Target, a DUF4258 domain-containing protein: MDIVVSQHAIKRYRKRTFSFDQSDQEVEALLANVVQKGQILSRRPGDVWELKYRDSYVVVDIDIDSDKVTVITFLGDQVYRRWAKKKEIMPRYVPRKVAR

Starting antibody Fv, with the heavy and light chains each numbered sequentially: VH: QVQLVESGGGVVQPGRSLRLSCAASGFTFSLYDMHWVRQAPGKGLEWVAVIVLLGGKKYYTDSVKGRFTISRDNSKNTLYLQMNTLRAEDTAVYYCARESNGKDVLYYGGMDVWGKGTTVTVSS VL: DIQMTQSPSSLSASVGDRVTITCRASQSINSRLNWYQQKPGKAPKLLIYAASSLQSGVPSRFSGSGSGTDFTLTISSLQPEDFATYYCQQNLGNSDTFGGGTKVEIK

A model of the two together, with the target as the first chain:
């Protein structure tokens, strides 16, 4: 199954881990690792899935027909997510399939 | 040939520091999550730490948090464990290990390559 | 941390015996459970990953089963080279955890 990482996910990874010195290709590999080694936590609206590997969380679109997984966004790690929850600012996926 | 070789072990007094190294060869080191696992004399395996590929996130067992730092230098294919404020309880053989990668999604791999270990003895 | 309770701590068996080792997690780890073999003076060797998947190069007499909290390693017909200590390990949590080990001895 091919893993494709969106530019949005790369931007979110850098912002939410404060990791600004990594190339796009390096961030792509980091996010692909979450997909390869992660577990499905939940199905979200828009026929997409939340995956977790250790404390890294991503939202993916799994397209069985094209044998492709797309990393749509990076939700953050446990530190960011705890901070965001305290501020009542939970990372959210914007559903591509549902949003037209 | 895939290989991991640890070095830097020795005999030290409590409170002192040591730095362990693990030299990797035969695979693309930067693309693997890497672990340290230790084994005290006559005891079982104890997981110590992991560093995610490329130098991503780091995780530690509770007993070493704040004292040990895992790191990697991908240009030298080398994994490190900086051990500060050493205690007698840290006496062990220290192994480095590679976590396997899959090509499929949701691959739940184990530590498929291990070094032969380096011995750390902390005694007064 | 997720605790792993492994039993028995040791056992004696003869060549040809069926050997069963169990591992229990303090909370569900789904199928993120690995089994390792370690011989005296040697590094551990991965046998089973993802609860039941056989690592490449490992003989088919080794099998793993279980999910959730209860897991079993089975050696269907013990061979002389199988006398060793066996460990389970979970890698679902942020931290990994090994079981206490099971020493398999001859007789």
């Amino acid at each position: 199954m091919d893993i494709v990482v969106s530019q949005h996910a790369i931007k979110r990874y850098r912002k939410r881990t404060f990791s600004f010195d990594q190339s796009d290709q390096e961030v792509e590999a980091l996010l692909a690792n979450v997909v390869q080694k992660g577990q499905i936590l939940s199905r979200r609206p828009g026929d997409v899935w939340e995956l977790k590997y250790r404390d890294s969380y991503v939202v993916v679109d799994i397209d069985i027909d094209s044998d492709k997984v797309t990393v749509i966004t990076f939700l953050g790690d446990q530190v960011y997510r705890r901070w965001a929850k305290k501020k009542e600012i939970m990372p959210r996926y914007v559903p591509r399939k549902v949003a037209r | 040939q895939v290989q991991l070789v640890e070095s830097g072990g020795g005999v030290v007094q409590p409170g002192r520091s040591l730095r362990l190294s693990c030299a990797a060869s035969g695979f693309t080191f930067s693309l693997y999550d890497m672990h340290w696992v230790r084994q005290a004399p006559g005891k079982g395996l104890e997981w110590v730490a992991v560093i995610v590929l490329l130098g991503g996130k780091k995780y530690y067992t509770d007993s070493v948090k704040g004292r040990f730092t895992i790191s990697r230098d991908n240009s030298k294919n080398t994994l490190y464990l900086q051990m500060n404020t050493l205690r007698a309880e840290d006496t062990a053989v220290y192994y480095c290990a590679r976590e396997s990668n899959g090509k499929d999604v949701l691959y739940y791999g184990g530590m498929d390559v291990w070094g032969k270990g380096t011995t750390v003895t902390v005694s007064s | 941390d997720i605790q792993m309770t492994q039993s028995p701590s040791s056992l004696s068996a003869s060549v040809g015996d069926r050997v069963t080792i169990t591992c229990r997690a303090s909370q569900s780890i789904n199928s993120r459970l690995n089994w390792y073999q370690q011989k005296p003076g040697k590094a551990p060797k991965l046998l089973i990953y993802a609860a039941s998947s056989l690592q490449s190069g490992v003989p088919s007499r080794f099998s793993g089963s279980g999910s959730g909290t209860d897991f079993t390693l089975t050696i269907s017909s013990l061979q002389p080279e199988d006398f060793a200590t066996y460990y389970c390990q979970q890698n679902l949590g942020n931290s990994d955890t090994f079981g206490g080990g099971t020493k398999v001895e001859i007789k």

All structures and binding outcomes here are computed predictions, not measurements.

## Mutant 1

Q: Does heavy Asp104 to Glu with heavy Val105 to Ile give a tighter or a looser binder than the starting design?

A: Tighter, as modelled, and it becomes the current lead. Ile105 rests against target Met1, Ile3 and Val35, as valine does, while Glu104 only grazes target Gln36. The larger isoleucine may fill that hydrophobic patch better, but neither mutation is tested alone.

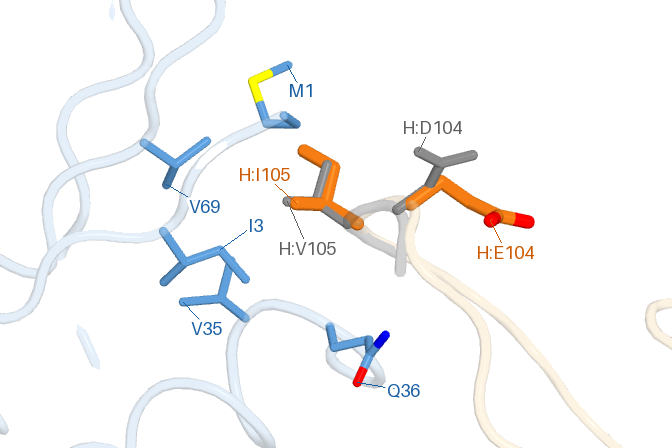
Heavy Val105 to Ile and Asp104 to Glu, old side chains gray and new orange, with target Met1, Ile3, Val35 and Gln36 in blue. These views use one predicted model apiece and draw its polar contacts as dashes; the text goes by what most predictions agree on, which may be fewer bonds.

## Mutant 2

Q: What is the effect of heavy Leu54 to Tyr on binding?

A: Favourable: predicted binding improves, and the mutation is kept. Leucine lies against target Glu26, whereas tyrosine also reaches Ala29, so its ring probably covers more of that helix. Heavy Asp33 also gains a hydrogen bond to target Asn33.

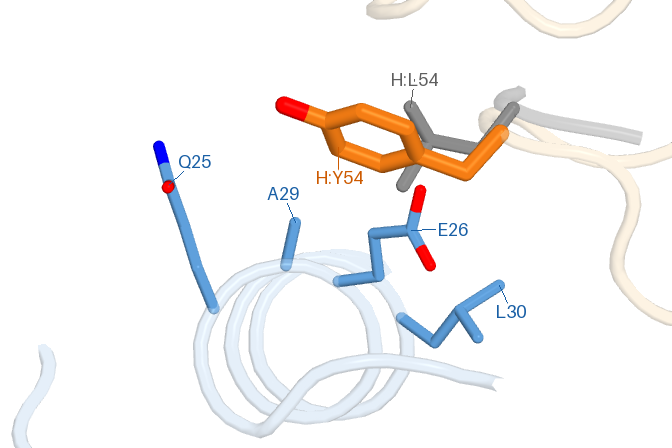
Heavy Leu54 to Tyr, with target Glu26, Ala29 and Leu30.

## Mutant 3

Q: Is heavy Gly56 to Lys predicted to strengthen or weaken binding?

A: It is predicted to weaken it, so glycine stays. Glycine only brushes target Leu30, while lysine forms a salt bridge with target Asp21 and contacts Gln22. However, heavy Leu106 loses its backbone hydrogen bond with target Val35, which may outweigh those gains.

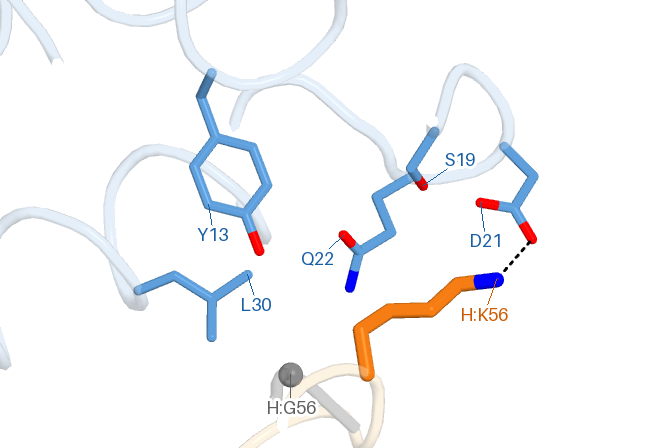
Heavy Gly56 to Lys, with target Asp21, Gln22 and Leu30.

## Mutant 4

Q: How would heavy Ser100 to Arg with heavy Glu104 to Gly change the interaction?

A: The prediction shows little change, and neither is kept. Before and after, these positions merely skim target Lys37 and Gln36, respectively. Heavy Leu106 gains packing with target Leu51, and heavy Tyr107 with target Gln36 and Lys37, perhaps offset by heavy Gly102 losing its backbone hydrogen bond to target Gln36.

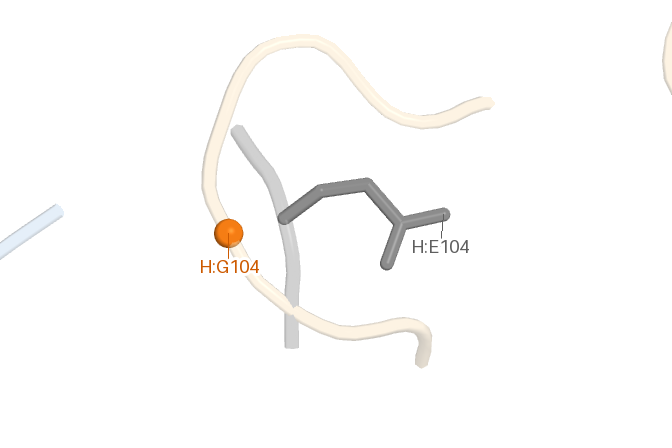
Heavy Glu104 to Gly, with no target residue near enough to draw.

## Mutant 5

Q: Does light Gly93 to Trp hold the target more firmly than the current lead does?

A: No, less firmly in the prediction, so it is dropped. Tryptophan keeps the backbone hydrogen bond to target Arg54 and adds contact with Lys52. But light Leu92 loses its packing with target Gln39, and light Asn94 its backbone bond to target Arg54, suggesting that the bulk disturbs the loop.

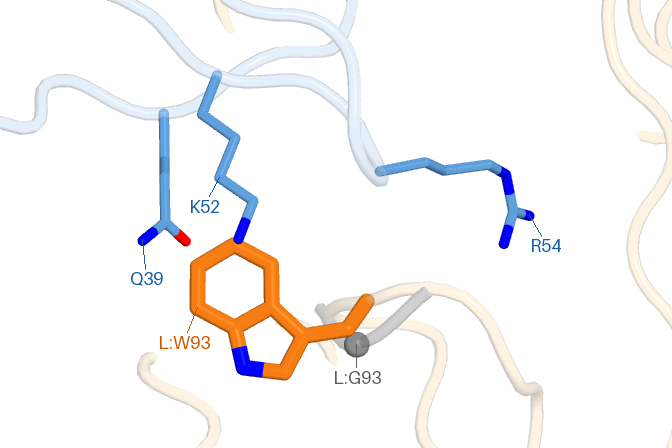
Light Gly93 to Trp, with target Gln39, Lys52 and Arg54.

## Mutant 6

Q: Relative to the current lead, is the light Arg32 to Phe mutant a tighter or a looser binder?

A: Far looser, as computed, and arginine stays. Arginine donates a hydrogen bond to the backbone of target Lys37. Phenylalanine cannot, and instead leans on target Gln39, which loses its hydrogen bond with light Asn30. Packing seems a poor substitute for these polar contacts.

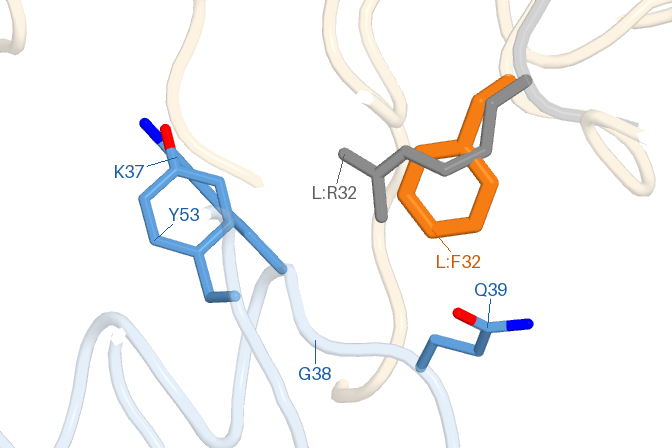
Light Arg32 to Phe, with target Lys37, Gly38 and Gln39.

## Mutant 7

Q: How would you characterise the effect of heavy Leu53 to Phe?

A: Unfavourable: predicted binding suffers greatly, so leucine stays. Leucine nestles against Ala29, Leu30 and Asn33 on a target helix. The rigid ring may be too large there, but the mutant cannot be placed reliably, leaving its contacts unknown.

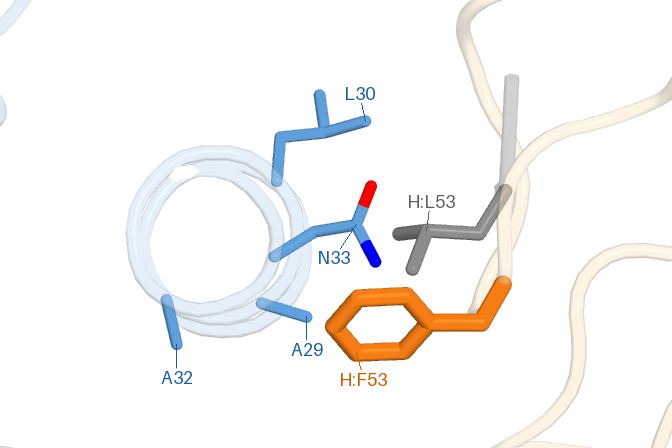
Heavy Leu53 to Phe, with target Ala29, Leu30 and Asn33.

## Mutant 8

Q: Is heavy Asp33 to Ala with heavy Tyr54 to Trp expected to strengthen or weaken binding?

A: It is expected to weaken it sharply, and both are dropped. In the current lead, heavy Asp33 forms a salt bridge with target Lys37 and hydrogen bonds with Asn33 and Tyr53, none of which alanine's side chain can make. Tryptophan might also fit poorly against target Glu26 and Ala29. The mutant's pose is uncertain, and the two effects cannot be separated.

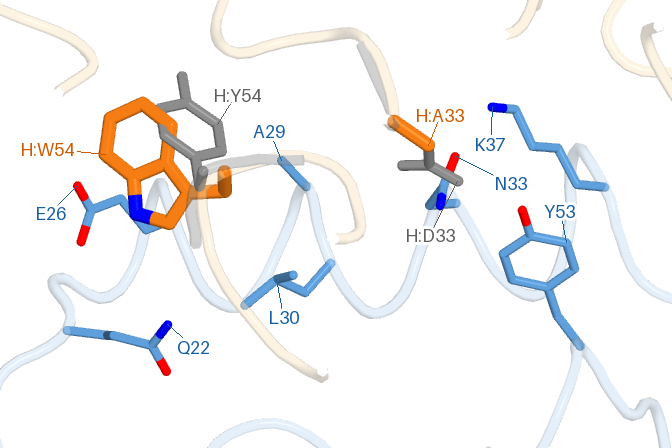
Heavy Asp33 to Ala and Tyr54 to Trp, laid onto the earlier design's pose, with target Glu26, Ala29, Lys37 and Tyr53.

## Mutant 9

Q: How would light Asn94 to Tyr change the interaction?

A: It would weaken it, by prediction, so asparagine stays. Tyrosine retains the backbone bond to target Arg54 and contact with Asp55, but loses the packing against Arg54 and the hydrogen bond to Asp55's backbone. Light Asn30 also loses its bond to target Gln39. The compact amide probably suits this target loop better.

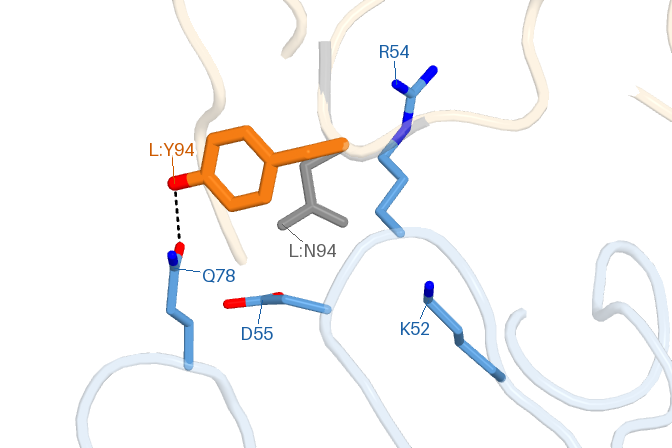
Light Asn94 to Tyr, with target Arg54 and Asp55.

## Mutant 10

Q: Does heavy Val52 to Glu with light Leu92 to Thr leave the target more firmly bound?

A: Yes, more firmly as modelled, and this becomes the current lead. Heavy position 52 stays in slight contact, exchanging target Asn33 for Tyr13 and Tyr53 while remaining near Leu30. Light Thr92 gives up leucine's packing against target Gln39.

Elsewhere, heavy Lys57 trades its salt bridge with target Asp77 for hydrogen bonds to Ser56 and the Asp55 backbone, and heavy Glu99 gains packing with target Lys37. The benefit may be indirect, and neither mutation can be credited alone.

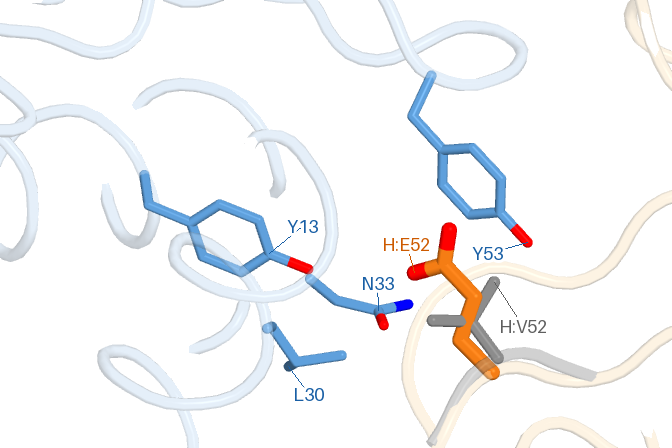
Heavy Val52 to Glu, with target Tyr13, Leu30 and Tyr53.

## Mutant 11

Q: Does light Thr92 to Tyr make a tighter or a looser binder?

A: Neither; predicted affinity roughly matches the current lead, which stands. Threonine only skims target Gln39 and Lys52, whereas tyrosine lies against Gln39 and hydrogen-bonds to it. Heavy Glu99 loses its packing with target Lys37, possibly cancelling the gain.

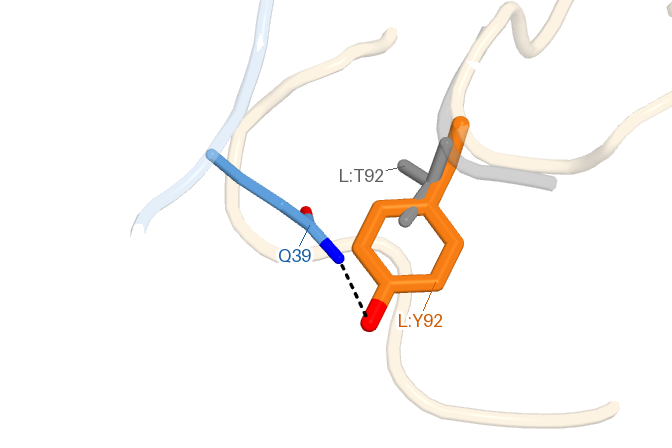
Light Thr92 to Tyr, with target Gln39.

## Mutant 12

Q: What effect does heavy Tyr54 to Met with heavy Gly102 to Leu have?

A: An unfavourable one: computed binding suffers, and both are dropped. Methionine contacts target Glu26 and Ala29, as tyrosine does. Leu102 loses glycine's backbone bond to target Gln36 and finds no stable partner, while heavy Asn101 loses its bond to target Lys37. Heavy Lys57 also shifts from the target Asp55 backbone to Asp77. A disturbed CDR-H3 loop is plausible, though methionine may contribute.

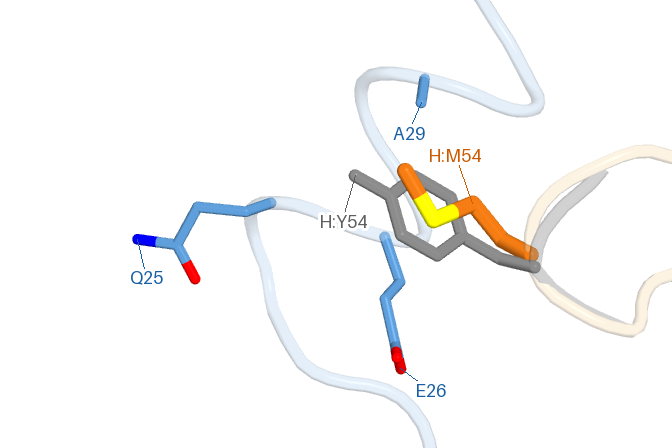
Heavy Tyr54 to Met, with target Glu26 and Ala29.

## Mutant 13

Q: Should heavy Gly102 to Ser with heavy Tyr107 to Phe strengthen or weaken binding?

A: Neither; predicted binding stays about the same, and the current lead stands. Ser102 loses glycine's backbone bond to target Gln36, while Phe107 keeps its own and heavy Leu106 gains contact with target Gln39. The bond from position 102 therefore appears dispensable here.

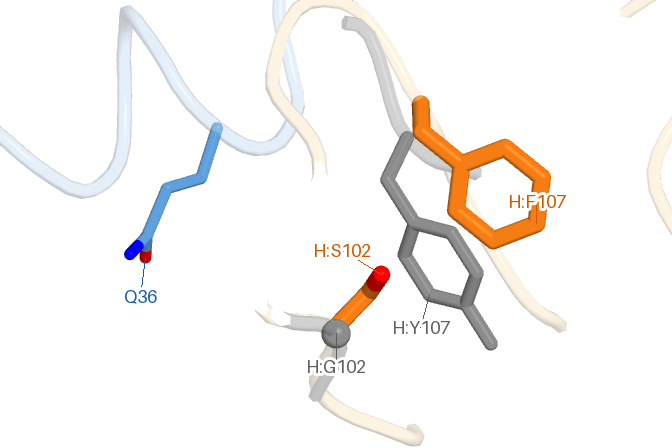
Heavy Gly102 to Ser and Tyr107 to Phe, with target Gln36.

## Mutant 14

Q: How would heavy Tyr107 to Asp change the interaction?

A: It is not expected to change it much, and tyrosine stays. Both residues bond backbone to backbone with target Gln36, which probably explains why such different side chains are tolerated.

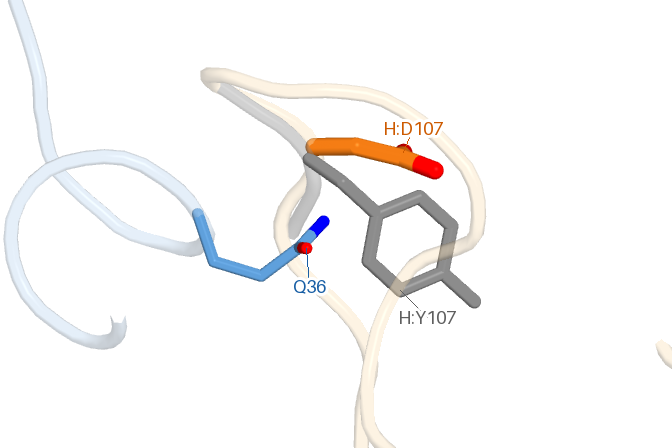
Heavy Tyr107 to Asp, with target Gln36.

## Mutant 15

Q: Is the target held more firmly after heavy Asp33 to Pro with heavy Tyr59 to Asn?

A: No, far less firmly by prediction, so neither is kept. No dependable pose emerges. Proline lacks the carboxylate that engages target Asn33, Lys37 and Tyr53. Asparagine may be too short to replace tyrosine, which covers target Arg54 and Asp55 and bonds to the latter's backbone. Either could be responsible.

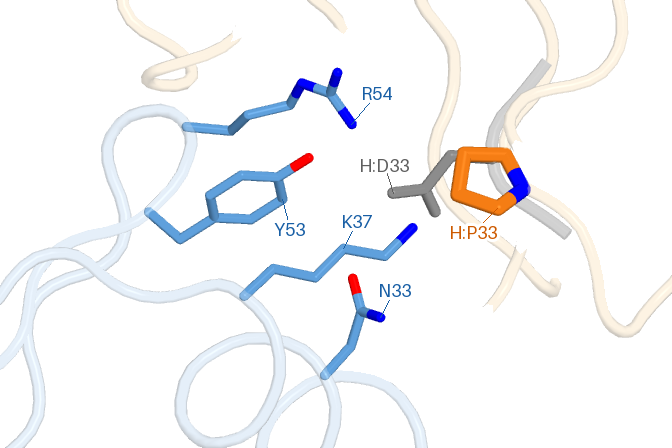
Heavy Asp33 to Pro, with target Asn33, Lys37 and Tyr53.

## Mutant 16

Q: Is binding tighter or looser with heavy Asp33 to Glu and heavy Tyr54 to Phe?

A: Far looser, as modelled, and both are dropped. Glu33 keeps the hydrogen bonds to target Asn33 and Tyr53, but its salt bridge moves from Lys37 to Arg54. Phe54 retains tyrosine's packing. Despite new salt bridges elsewhere, heavy Lys57 and Tyr59 lose their bonds to the target Asp55 backbone. The longer acid may upset this polar network, although the lost tyrosine hydroxyl could also matter.

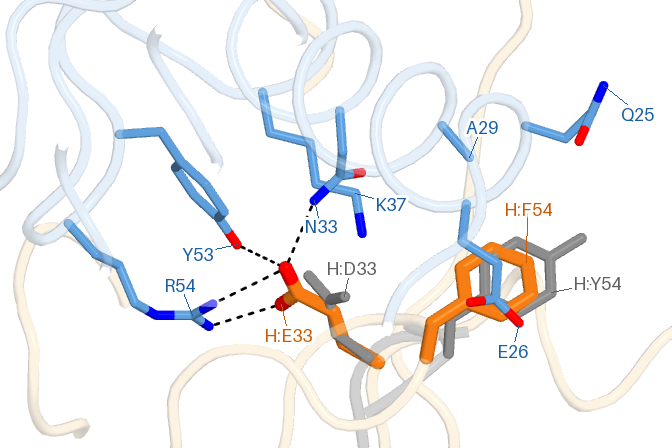
Heavy Asp33 to Glu and Tyr54 to Phe, with target Glu26, Lys37, Tyr53 and Arg54.

## What the predictions favour

The best design carries heavy Val52 to Glu, Leu54 to Tyr, Asp104 to Glu and Val105 to Ile, plus light Leu92 to Thr. It is predicted to bind far better than the start.

Its sequence: VH: QVQLVESGGGVVQPGRSLRLSCAASGFTFSLYDMHWVRQAPGKGLEWVAVIELYGGKKYYTDSVKGRFTISRDNSKNTLYLQMNTLRAEDTAVYYCARESNGKEILYYGGMDVWGKGTTVTVSS VL: DIQMTQSPSSLSASVGDRVTITCRASQSINSRLNWYQQKPGKAPKLLIYAASSLQSGVPSRFSGSGSGTDFTLTISSLQPEDFATYYCQQNTGNSDTFGGGTKVEIK

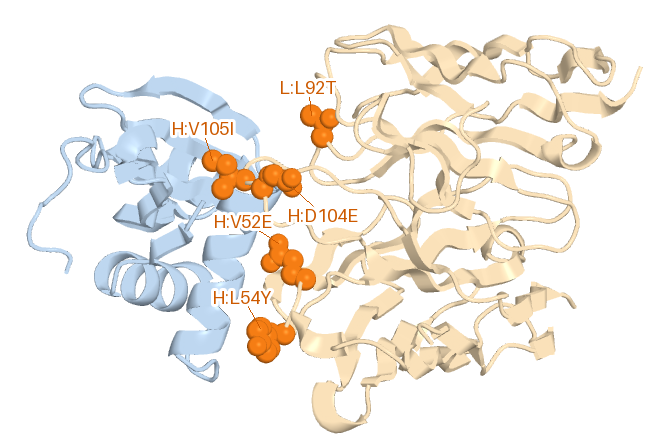
The final complex, target pale blue and binder pale orange, with the mutated side chains as orange spheres.

The predictions favour acids facing target Lys37 and Arg54, supplied by heavy Asp33, heavy Glu99 and light Asp96. Around them, light Arg32, light Asn94, heavy Lys57 and heavy Tyr59 hydrogen-bond to the target's backbone. Packing is best served by leucine at heavy 53 and tyrosine at heavy 54 along the target helix, and by an aliphatic side chain at heavy 105 against target Met1, Ile3 and Val35. Heavy 106 and 107 pair with the target's backbone, with latitude in the side chain at 107.

The predictions disfavour bulky replacements at heavy Leu53, heavy Gly56 and light Gly93, and aromatic rings in place of light Arg32 or Asn94. Heavy Asp33 is best left alone: every mutant replacing it fares far worse, though each carries a second mutation.